The starting design is a 79-residue minibinder that lays two helices against an aminopyrimidine aminohydrolase from Lachnospiraceae. All structures and outcomes described here are computed predictions, not measurements.

Target sequence: MLYRKEVVMVDIKILRNTSDKIWQSCYQHPFVQEIGKGTLSREKFEFFLIQDYKFLLEYIKILSLEISKTNHKDVLYDLIEIQKKTFEGIKVHEQYLNAFEISEDRVNKAKIGLYNDAYISSLRNVTESKGVIEFLAAILPCPWSYHDFACKLIEINKKSLHQNPYKTWIQNYANKKTYLYIQEKLEEYSNKQKCEEIETLQKIFIRSLEYEYLFWDMCYRQTYNF

Starting binder sequence: SAIEIVEELIDEALQILYGLQKIYVRLIREKPEAIANGGDQDDIDDLSDQIDTVGSQLDIVFDILDILDDIKDILKKLQ

The predicted pose of the binder on its target:
């Protein structure tokens, strides 16, 4: 009896297509839409800036945890590159805080909201319990969806963009290419390792988008709690 | 090195971006305040012209940063 062993390839399009429902829910969230229109209250945007800054500071530490797990030189270098891009993004974010006159004291006194903490804990759990392929699938939705939304918001809101107080935030993510690097590495690593767990990657990718939705909703409601 | 030169140019463009961002956020707040306080129409028109100018400068700086980032990525792949 003759049979062929099939190589199962991770196709990034599958992750995007199977998450379309939650992806569209994130895009249609009032927070995201009102950023694009320039109608989001400054208070809600400032709440978001503070929460997202706190998220990014924890996220870069989680990247350090993932880096510490690998004994493979190429994986080490690739994760360090992702961490460098994240650090560059944190510096840009600090300039947004400055432009909106959000004091260092106000940032330091703010608590981490429940759904921010839940998202951070989810990423830490993937880091502690899964491999680098699953980690890349968990971190990819954020920069990819932010870029996709920014591009769409610019296109739909062309006529009002010059009057939009959030113009530069939108333009930053429309230019940010971090998601392409993460996509490339996820495809590269999953193909080398003959990943048979596309369903697991789909669940992880979708779960990160569900936390993105809850994050948008937390910021829209300006709540630290349920 | 070529990468160091590109990184220096990126840093310079970012400083320009941060300055324009701060001006833009201030102008976008000032224009509605001027209207609400019954400001002179010439002053409101001047604010509108400044917003358009800074907005166009922001578009240019973001385009420059995008190009520099692409060049840096190409140079890194050639190493």
């Amino acid at each position: 009896m003759l049979y062929r062993k099939e190589v199962v390839m991770v196709d990034i399009k599958i992750l995007r297509n199977t998450s379309d429902k939650i992806w569209q829910s994130c895009y249609q969230h009032p927070f995201v839409q009102e950023i694009g229109k320039g109608t989001l209250s400054r208070e809600k945007f400032e709440f978001f800036l503070i929460q997202d800054y706190k998220f990014l500071l924890e996220y870069i530490k989680i990247l350090s945890l993932e880096i510490s797990k690998t004994n493979h030189k190429d994986v080490l270098y690739d994760l360090i590159e992702i961490q460098k891009k994240t650090f560059e993004g944190i510096k840009v974010h600090e300039q947004y805080l400055n432009a909106f006159e959000i004091s260092e004291d106000r940032v330091n006194k703010a608590k981490i909201g429940l759904y921010n903490d839940a998202y951070i804990s989810s990423l830490r759990n993937v880091t502690e319990s899964k491999g680098v392929i699953e980690f890349l699938a968990a971190i990819l939705p954020c920069p990819w969806s932010y870029h996709d939304f920014a591009c769409k918001l610019i296109e739909i809101n062309k006529k009002s963009l010059h009057q939009n107080p959030y113009k530069t935030w939108i333009q930053n993510y429309a230019n940010k290419k971090t998601y392409l690097y993460i996509q490339e590495k996820l495809e590269e690593y999953s193909n080398k390792q003959k990943c048979e767990e596309i369903e697991t990657l789909q669940k992880i990718f979708i779960r990160s988008l569900e936390y993105e939705y809850l994050f948008w909703d937390m910021c829209y409601r300006q709540t630290y709690n349920f | 090195s070529a990468i160091e030169i590109v990184e220096e140019l990126i840093d310079e463009a970012l400083q320009i971006l941060y300055g324009l961002q701060k001006i833009y956020v201030r102008l976008i707040r000032e224009k509605p305040e001027a209207i609400a306080n019954g400001g002179d129409q010439d002053d409101i028109d001047d604010l509108s012209d400044q917003i358009d100018t800074v907005g166009s400068q922001l578009d240019i700086v973001f385009d420059i940063l995008d190009i520099l980032d692409d060049i840096k990525d190409i140079l890194k792949k050639l190493q």

On binder helix 1, Y18, Q21 and V25 rest along a target helix bearing Q95, Y96, A99 and F100. Binder Y24 hydrogen-bonds to the target backbone at L161, H162 and N164, I28 lies against target Q163 and P165, and R29 sits near the like charge of target R42. On helix 2, L58 and F62 cover the target's helical surface from K167 to N175, while D59 forms a salt bridge with target K167, and D66 and D70 pair with target K177. Each design is made from the running best, initially this one.

The binder bearing Y18F+P32R+K76R is predicted to engage the target more tightly than the starting design does. Without its hydroxyl, the ring at 18 touches target V92 as well as Q95. R32 reaches the backbone of target G38 and rests on P165, where proline made no lasting contact. Either could explain the gain, whereas R76 approaches the like charge of target K84. All three edits carry forward.

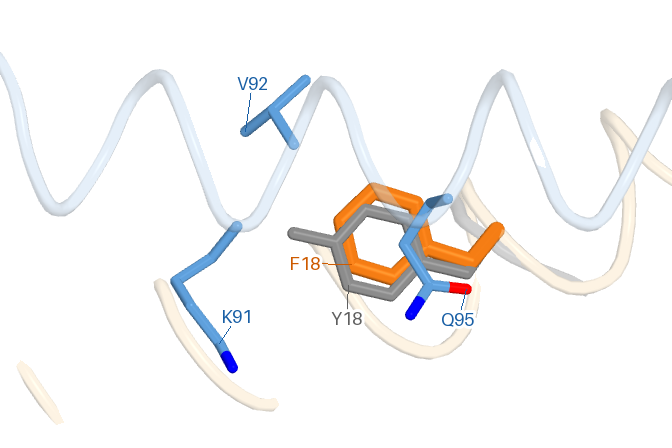
Y18F beside target K91, V92 and Q95, with the old side chain gray, the new one orange and target residues blue. Only one of the repeated predictions is pictured each time, with dashes for its possible hydrogen bonds; the description keeps to bonds found in a majority of the models.

Relative to the running best, F18V+R29W+F62D weakens the modelled association. V18 gives up target V92 for N98, and W29 settles against target R42 and P165. D62 only grazes target Q171, where phenylalanine covered T168, Q171 and N172. Losing the two phenyl rings plausibly costs more than the tryptophan returns.

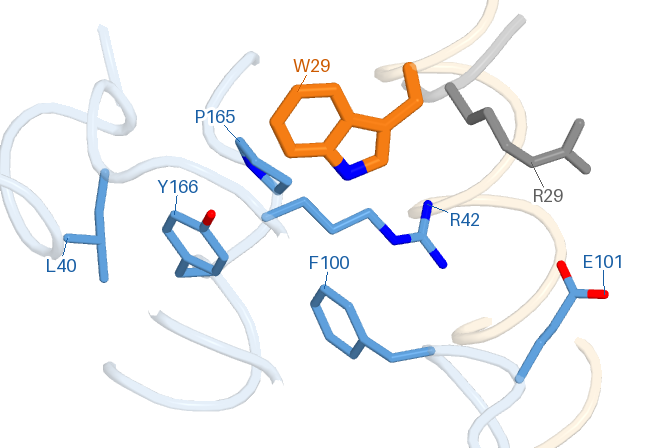
R29W near target R42, F100, E101 and P165.

G55E+F62K is predicted to impair binding severely. No reliable pose emerges, so the new contacts are unknown. Both edits put long, charged side chains on helix 2, one where glycine skimmed target K167 and the other where a ring covered target T168, Q171 and N172. Crowding or lost packing could be responsible.

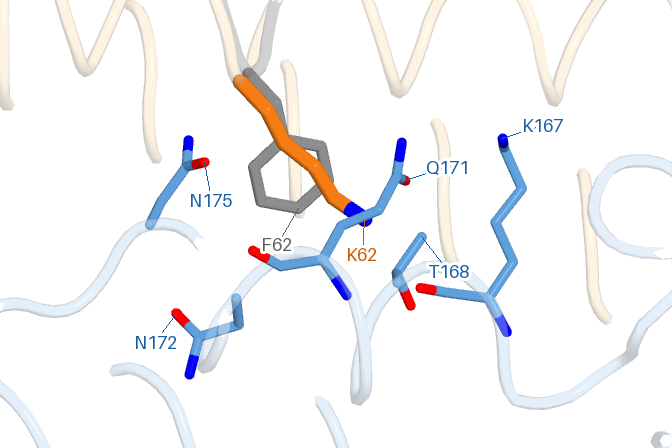
F62K laid onto the earlier pose, near target T168, Q171, N172 and N175.

With the running best as the baseline, F18V+Y24N+R32N sharply lowers predicted affinity, and the binder cannot be placed with confidence. Each edit shortens a side chain that reached the target: F18 to target V92, Y24 to the backbone around target H162, and R32 to that of target G38. Asparagine can form hydrogen bonds but may be too short for these partners.

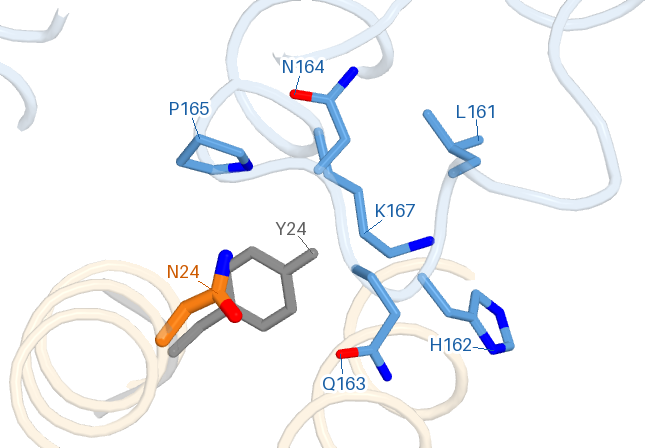
Y24N laid onto the earlier pose, near target L161, H162 and N164.

The binder bearing R29M+K31N is expected to hold the target far less tightly than the running best does. M29 replaces a like-charge encounter with packing against target R42 and P165, but the shorter N31 loses lysine's hydrogen bond to target Q163. The bonds from binder D52 to target Q163 and from binder Y24 to target N164 also go. This patch may loosen as a whole, though the contacts do not clearly explain so large a drop.

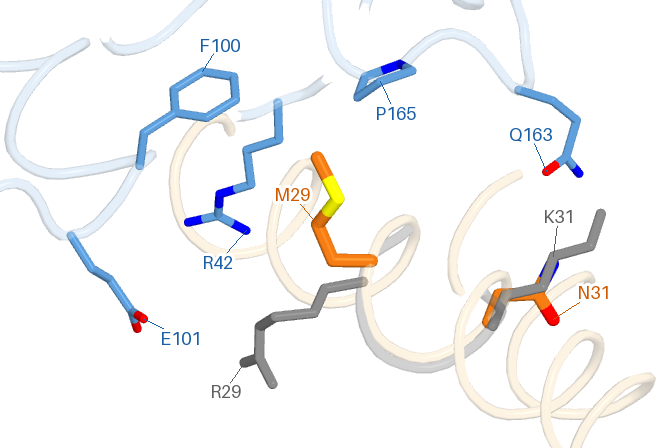
R29M+K31N with target R42, Q163 and P165.

Against the running best, F18N+S48L+L58Y greatly weakens the computed association. N18 gains a hydrogen bond to target N98 but leaves V92, Y58 keeps target T168 but leaves K167, and L48 only brushes target Q163, as serine did. Binder V25 and F62 lose packing too, suggesting a poorer fit along both helices.

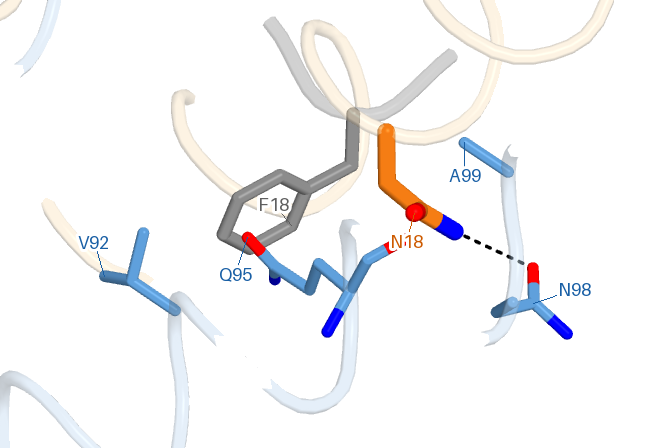
F18N with target V92, Q95, N98 and A99.

Y24W+L58P+D59I is expected to impair binding greatly, and it yields no dependable pose. Proline is likely to distort helix 2 where leucine met target K167 and T168, and isoleucine cannot keep the salt bridge from binder D59 to target K167. Tryptophan may also fit poorly where tyrosine bonded to the target backbone. These effects cannot be separated.

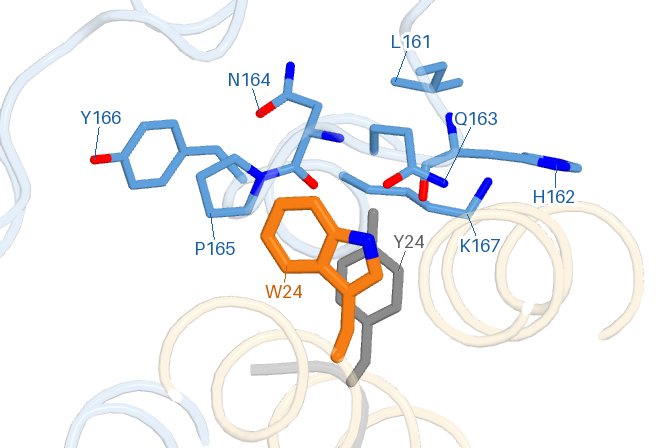
Y24W laid onto the earlier pose, near target H162, N164, P165 and K167.

Taking the running best as the baseline, G55A+S56D raises predicted affinity. The methyl of A55 nestles against target H162 and K167, where glycine made little contact, and D56 edges up to target H162. Binder S48 also gains a backbone hydrogen bond with target Q163. Helix 2 seems to sit more snugly, though neither edit can claim the gain alone. Both carry forward.

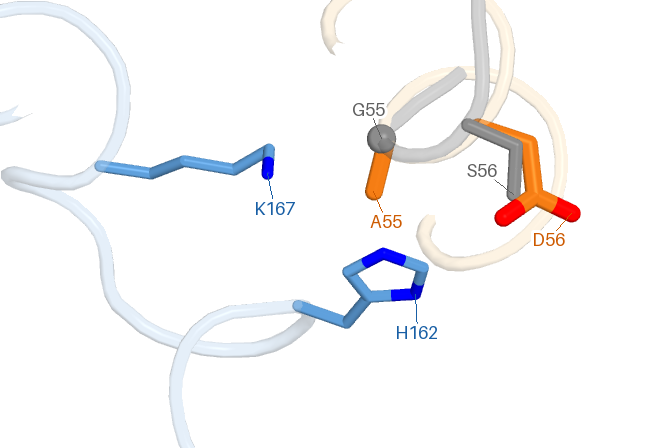
G55A+S56D beside target H162 and K167.

The binder bearing R29W+L58D is predicted to engage the target less tightly than the running best does. W29 again lies on target R42 and P165, giving up a salt bridge that R29 now makes with target E101. D58 swaps leucine's packing for a salt bridge to target K167 and a hydrogen bond to T168. These bonds may not repay the cost of stripping water from a carboxylate.

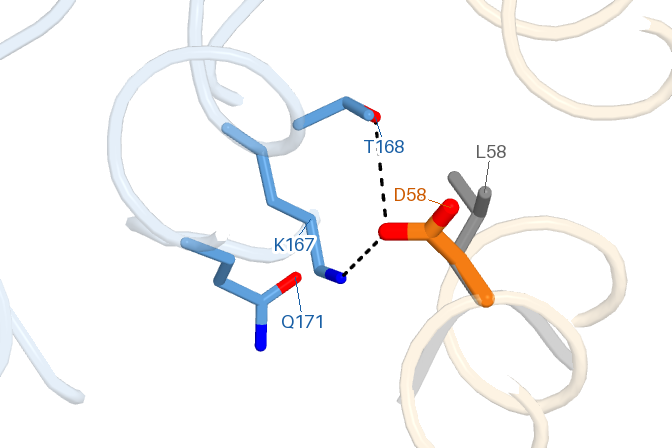
L58D with target K167, T168 and Q171.

Relative to the running best, F18W+R29F+K72L leaves the modelled association about the same. W18 retains target Q95 but loses V92, F29 trades arginine's charge interactions for packing against target R42, F100 and P165, and position 72 stays off the interface. A loss and a gain may cancel. The edits are not kept.

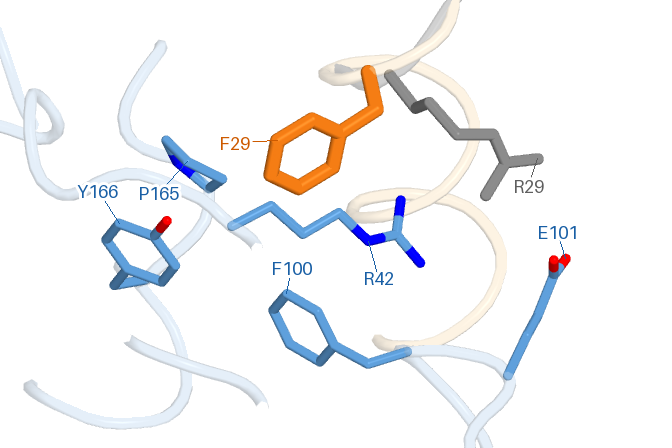
R29F near target R42, F100, E101 and P165.

Q21M+R32M probably makes little difference to predicted binding. M21 still lies against target Y96 and T168, exchanging A99 for Q95 and dropping the hydrogen bond to T168. M32 loses arginine's hold on target G38 and P165. Those contacts appear dispensable here, or else compensated, and the running best stands.

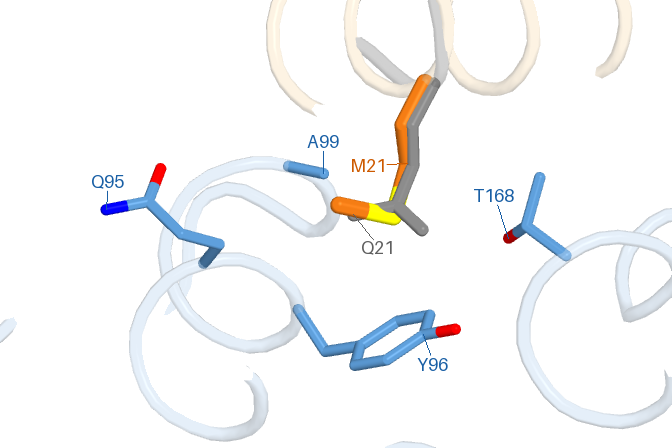
Q21M among target Q95, Y96, A99 and T168.

Compared with the running best, F18W+I28V+D66E lowers computed affinity steeply, leaving the pose uncertain. V28 shortens a side chain that rested on target Q163 and P165, and E66 lengthens one that paired with target K177. Since F18W was tolerated in other company, suspicion falls on those two edits or on the combination.

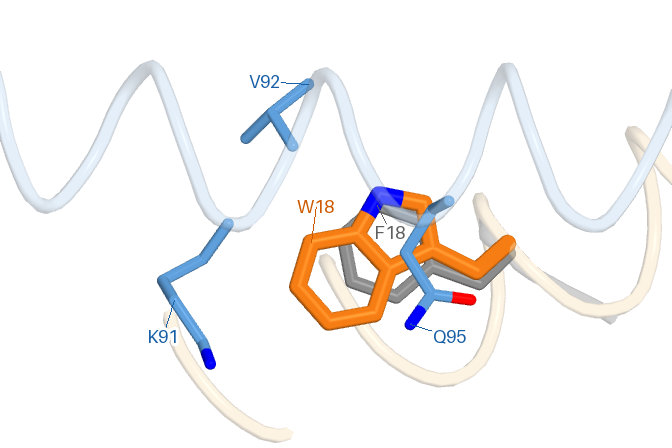
F18W laid onto the earlier pose, near target K91, V92 and Q95.

The binder bearing S48W+D56S is modelled as engaging the target far less tightly than the running best does. W48 presses against target Q163 in place of a backbone hydrogen bond, and binder I51 and D52 both lose contact with that glutamine. S56, like the aspartate, only skims target H162. The bulky indole may hold helix 2 away, although the lost charge at 56 could also matter.

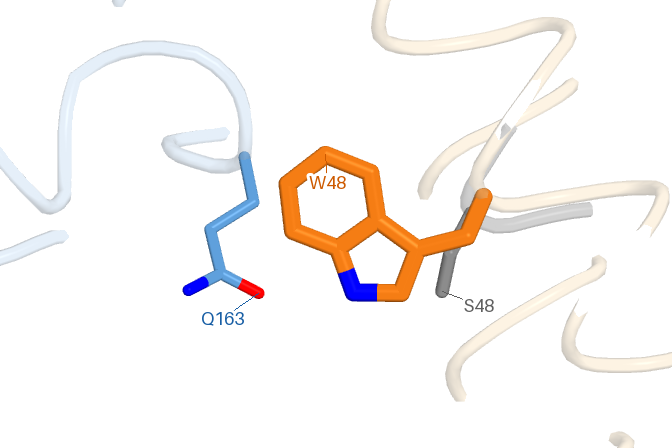
S48W beside target Q163.

Set against the running best, K22E+K31R+R32Q hardly alters the predicted association and is not kept. The three positions lose their hydrogen bonds to target N98, Q163 and G38, respectively, and retain only glancing contacts. Such bonds from long, flexible side chains may be worth little when water can satisfy the same groups.

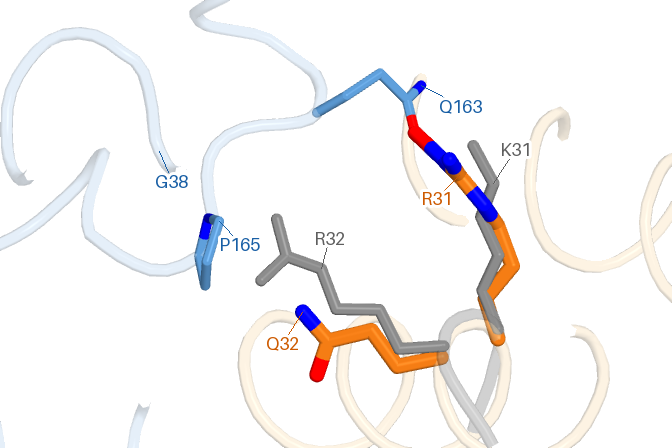
K31R+R32Q with target G38, Q163 and P165.

K22I+D52Y is expected to make no real difference to binding. I22 exchanges a hydrogen bond to target N98 for packing against A99, and Y52 exchanges one to target Q163 for packing against H162. Binder S48 and I51 also let go of target Q163. The trade appears even, so the running best stays.

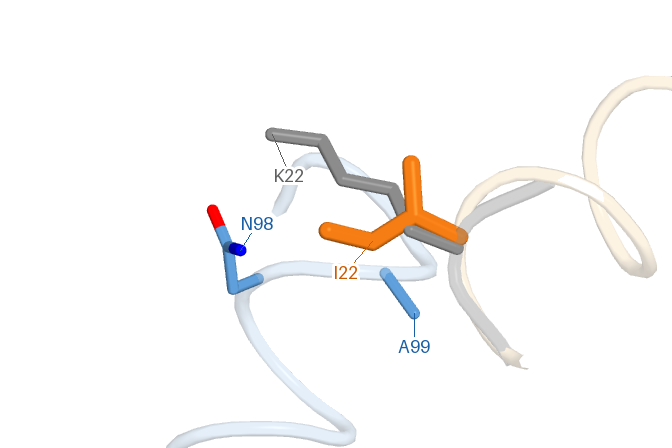
K22I beside target N98 and A99.

With the running best as the baseline, F18V+Q21D+Y24N greatly lowers modelled affinity. V18 loses target V92, and D21 keeps target T168 but no longer reaches Y96 or A99. N24 makes none of tyrosine's hydrogen bonds to the target backbone. Together, the shorter side chains seem to hollow out the binding face of helix 1.

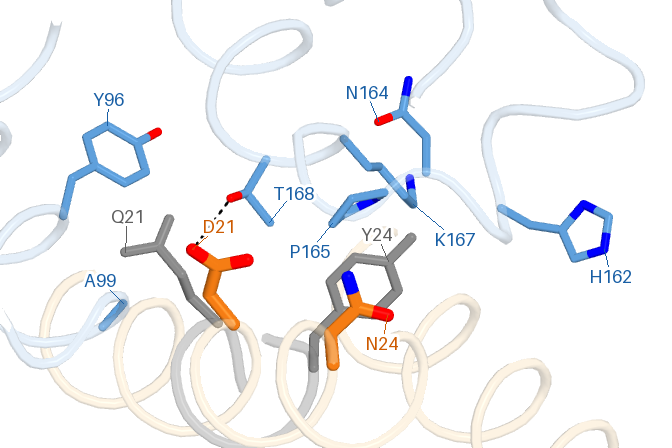
Q21D+Y24N with target Y96, A99, H162, N164 and T168.

Y24H+R29F+A55G is predicted to improve binding. H24 sheds several of tyrosine's contacts but preserves the hydrogen bond to the backbone of target H162 and the packing against K167. F29 rests on target R42 and P165 without arginine's like charge, while G55 gives up alanine's packing against target H162 and K167. Elsewhere, binder L17, K22 and I28 gain contacts as Q21, V25 and L58 lose some. Relieved repulsion may help, but earlier designs with a neutral residue at 29, including phenylalanine, did not improve, so the credit belongs to the combination. All three edits are kept.

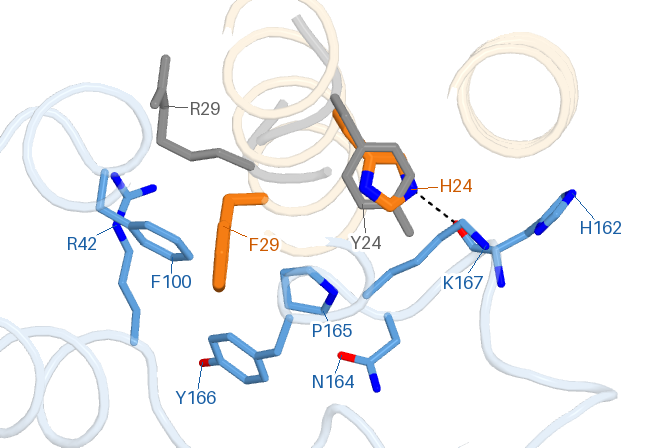
Y24H+R29F with target R42, H162, P165 and K167.

This design is the overall best, with a confidently modelled interface and far better predicted binding than the start. Its net edits are Y18F+Y24H+R29F+P32R+S56D+K76R, position 55 having returned to glycine.

Final binder sequence: SAIEIVEELIDEALQILFGLQKIHVRLIFEKREAIANGGDQDDIDDLSDQIDTVGDQLDIVFDILDILDDIKDILRKLQ

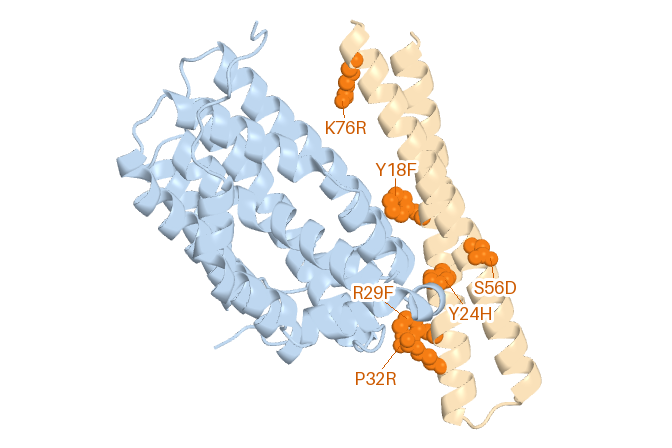
The final complex, with the target pale blue, the binder pale orange and side chains that differ from the start as orange spheres.

The predictions favor a binder that spans the target helix from V92 to F100 and the target stretch from H162 to N172, though every preference is inferred from grouped edits. On helix 1, they favor phenylalanine at 18 against target V92 and Q95, a side chain at 21 long enough to reach target Y96, and histidine or tyrosine at 24 to bond with the backbone of target H162. Binder I28 and F29 suit the surface around target P165. On helix 2, they favor L58 and an acidic D59 against target K167, an aromatic F62 over target T168, Q171 and N172, small residues at 48 and 55, and D56 beside target H162.

Binder positions 22, 32 and 52 appear more forgiving. The edits to avoid are those seen only in designs with weaker predicted binding: small side chains at 18, asparagine or tryptophan at 24, shortening at 21, 28 or 31, bulk at 48, charge at 55, 58 or 62, and proline within helix 2. Overall, the predictions favor preserving close aromatic and aliphatic packing over trading it for extra polar bonds.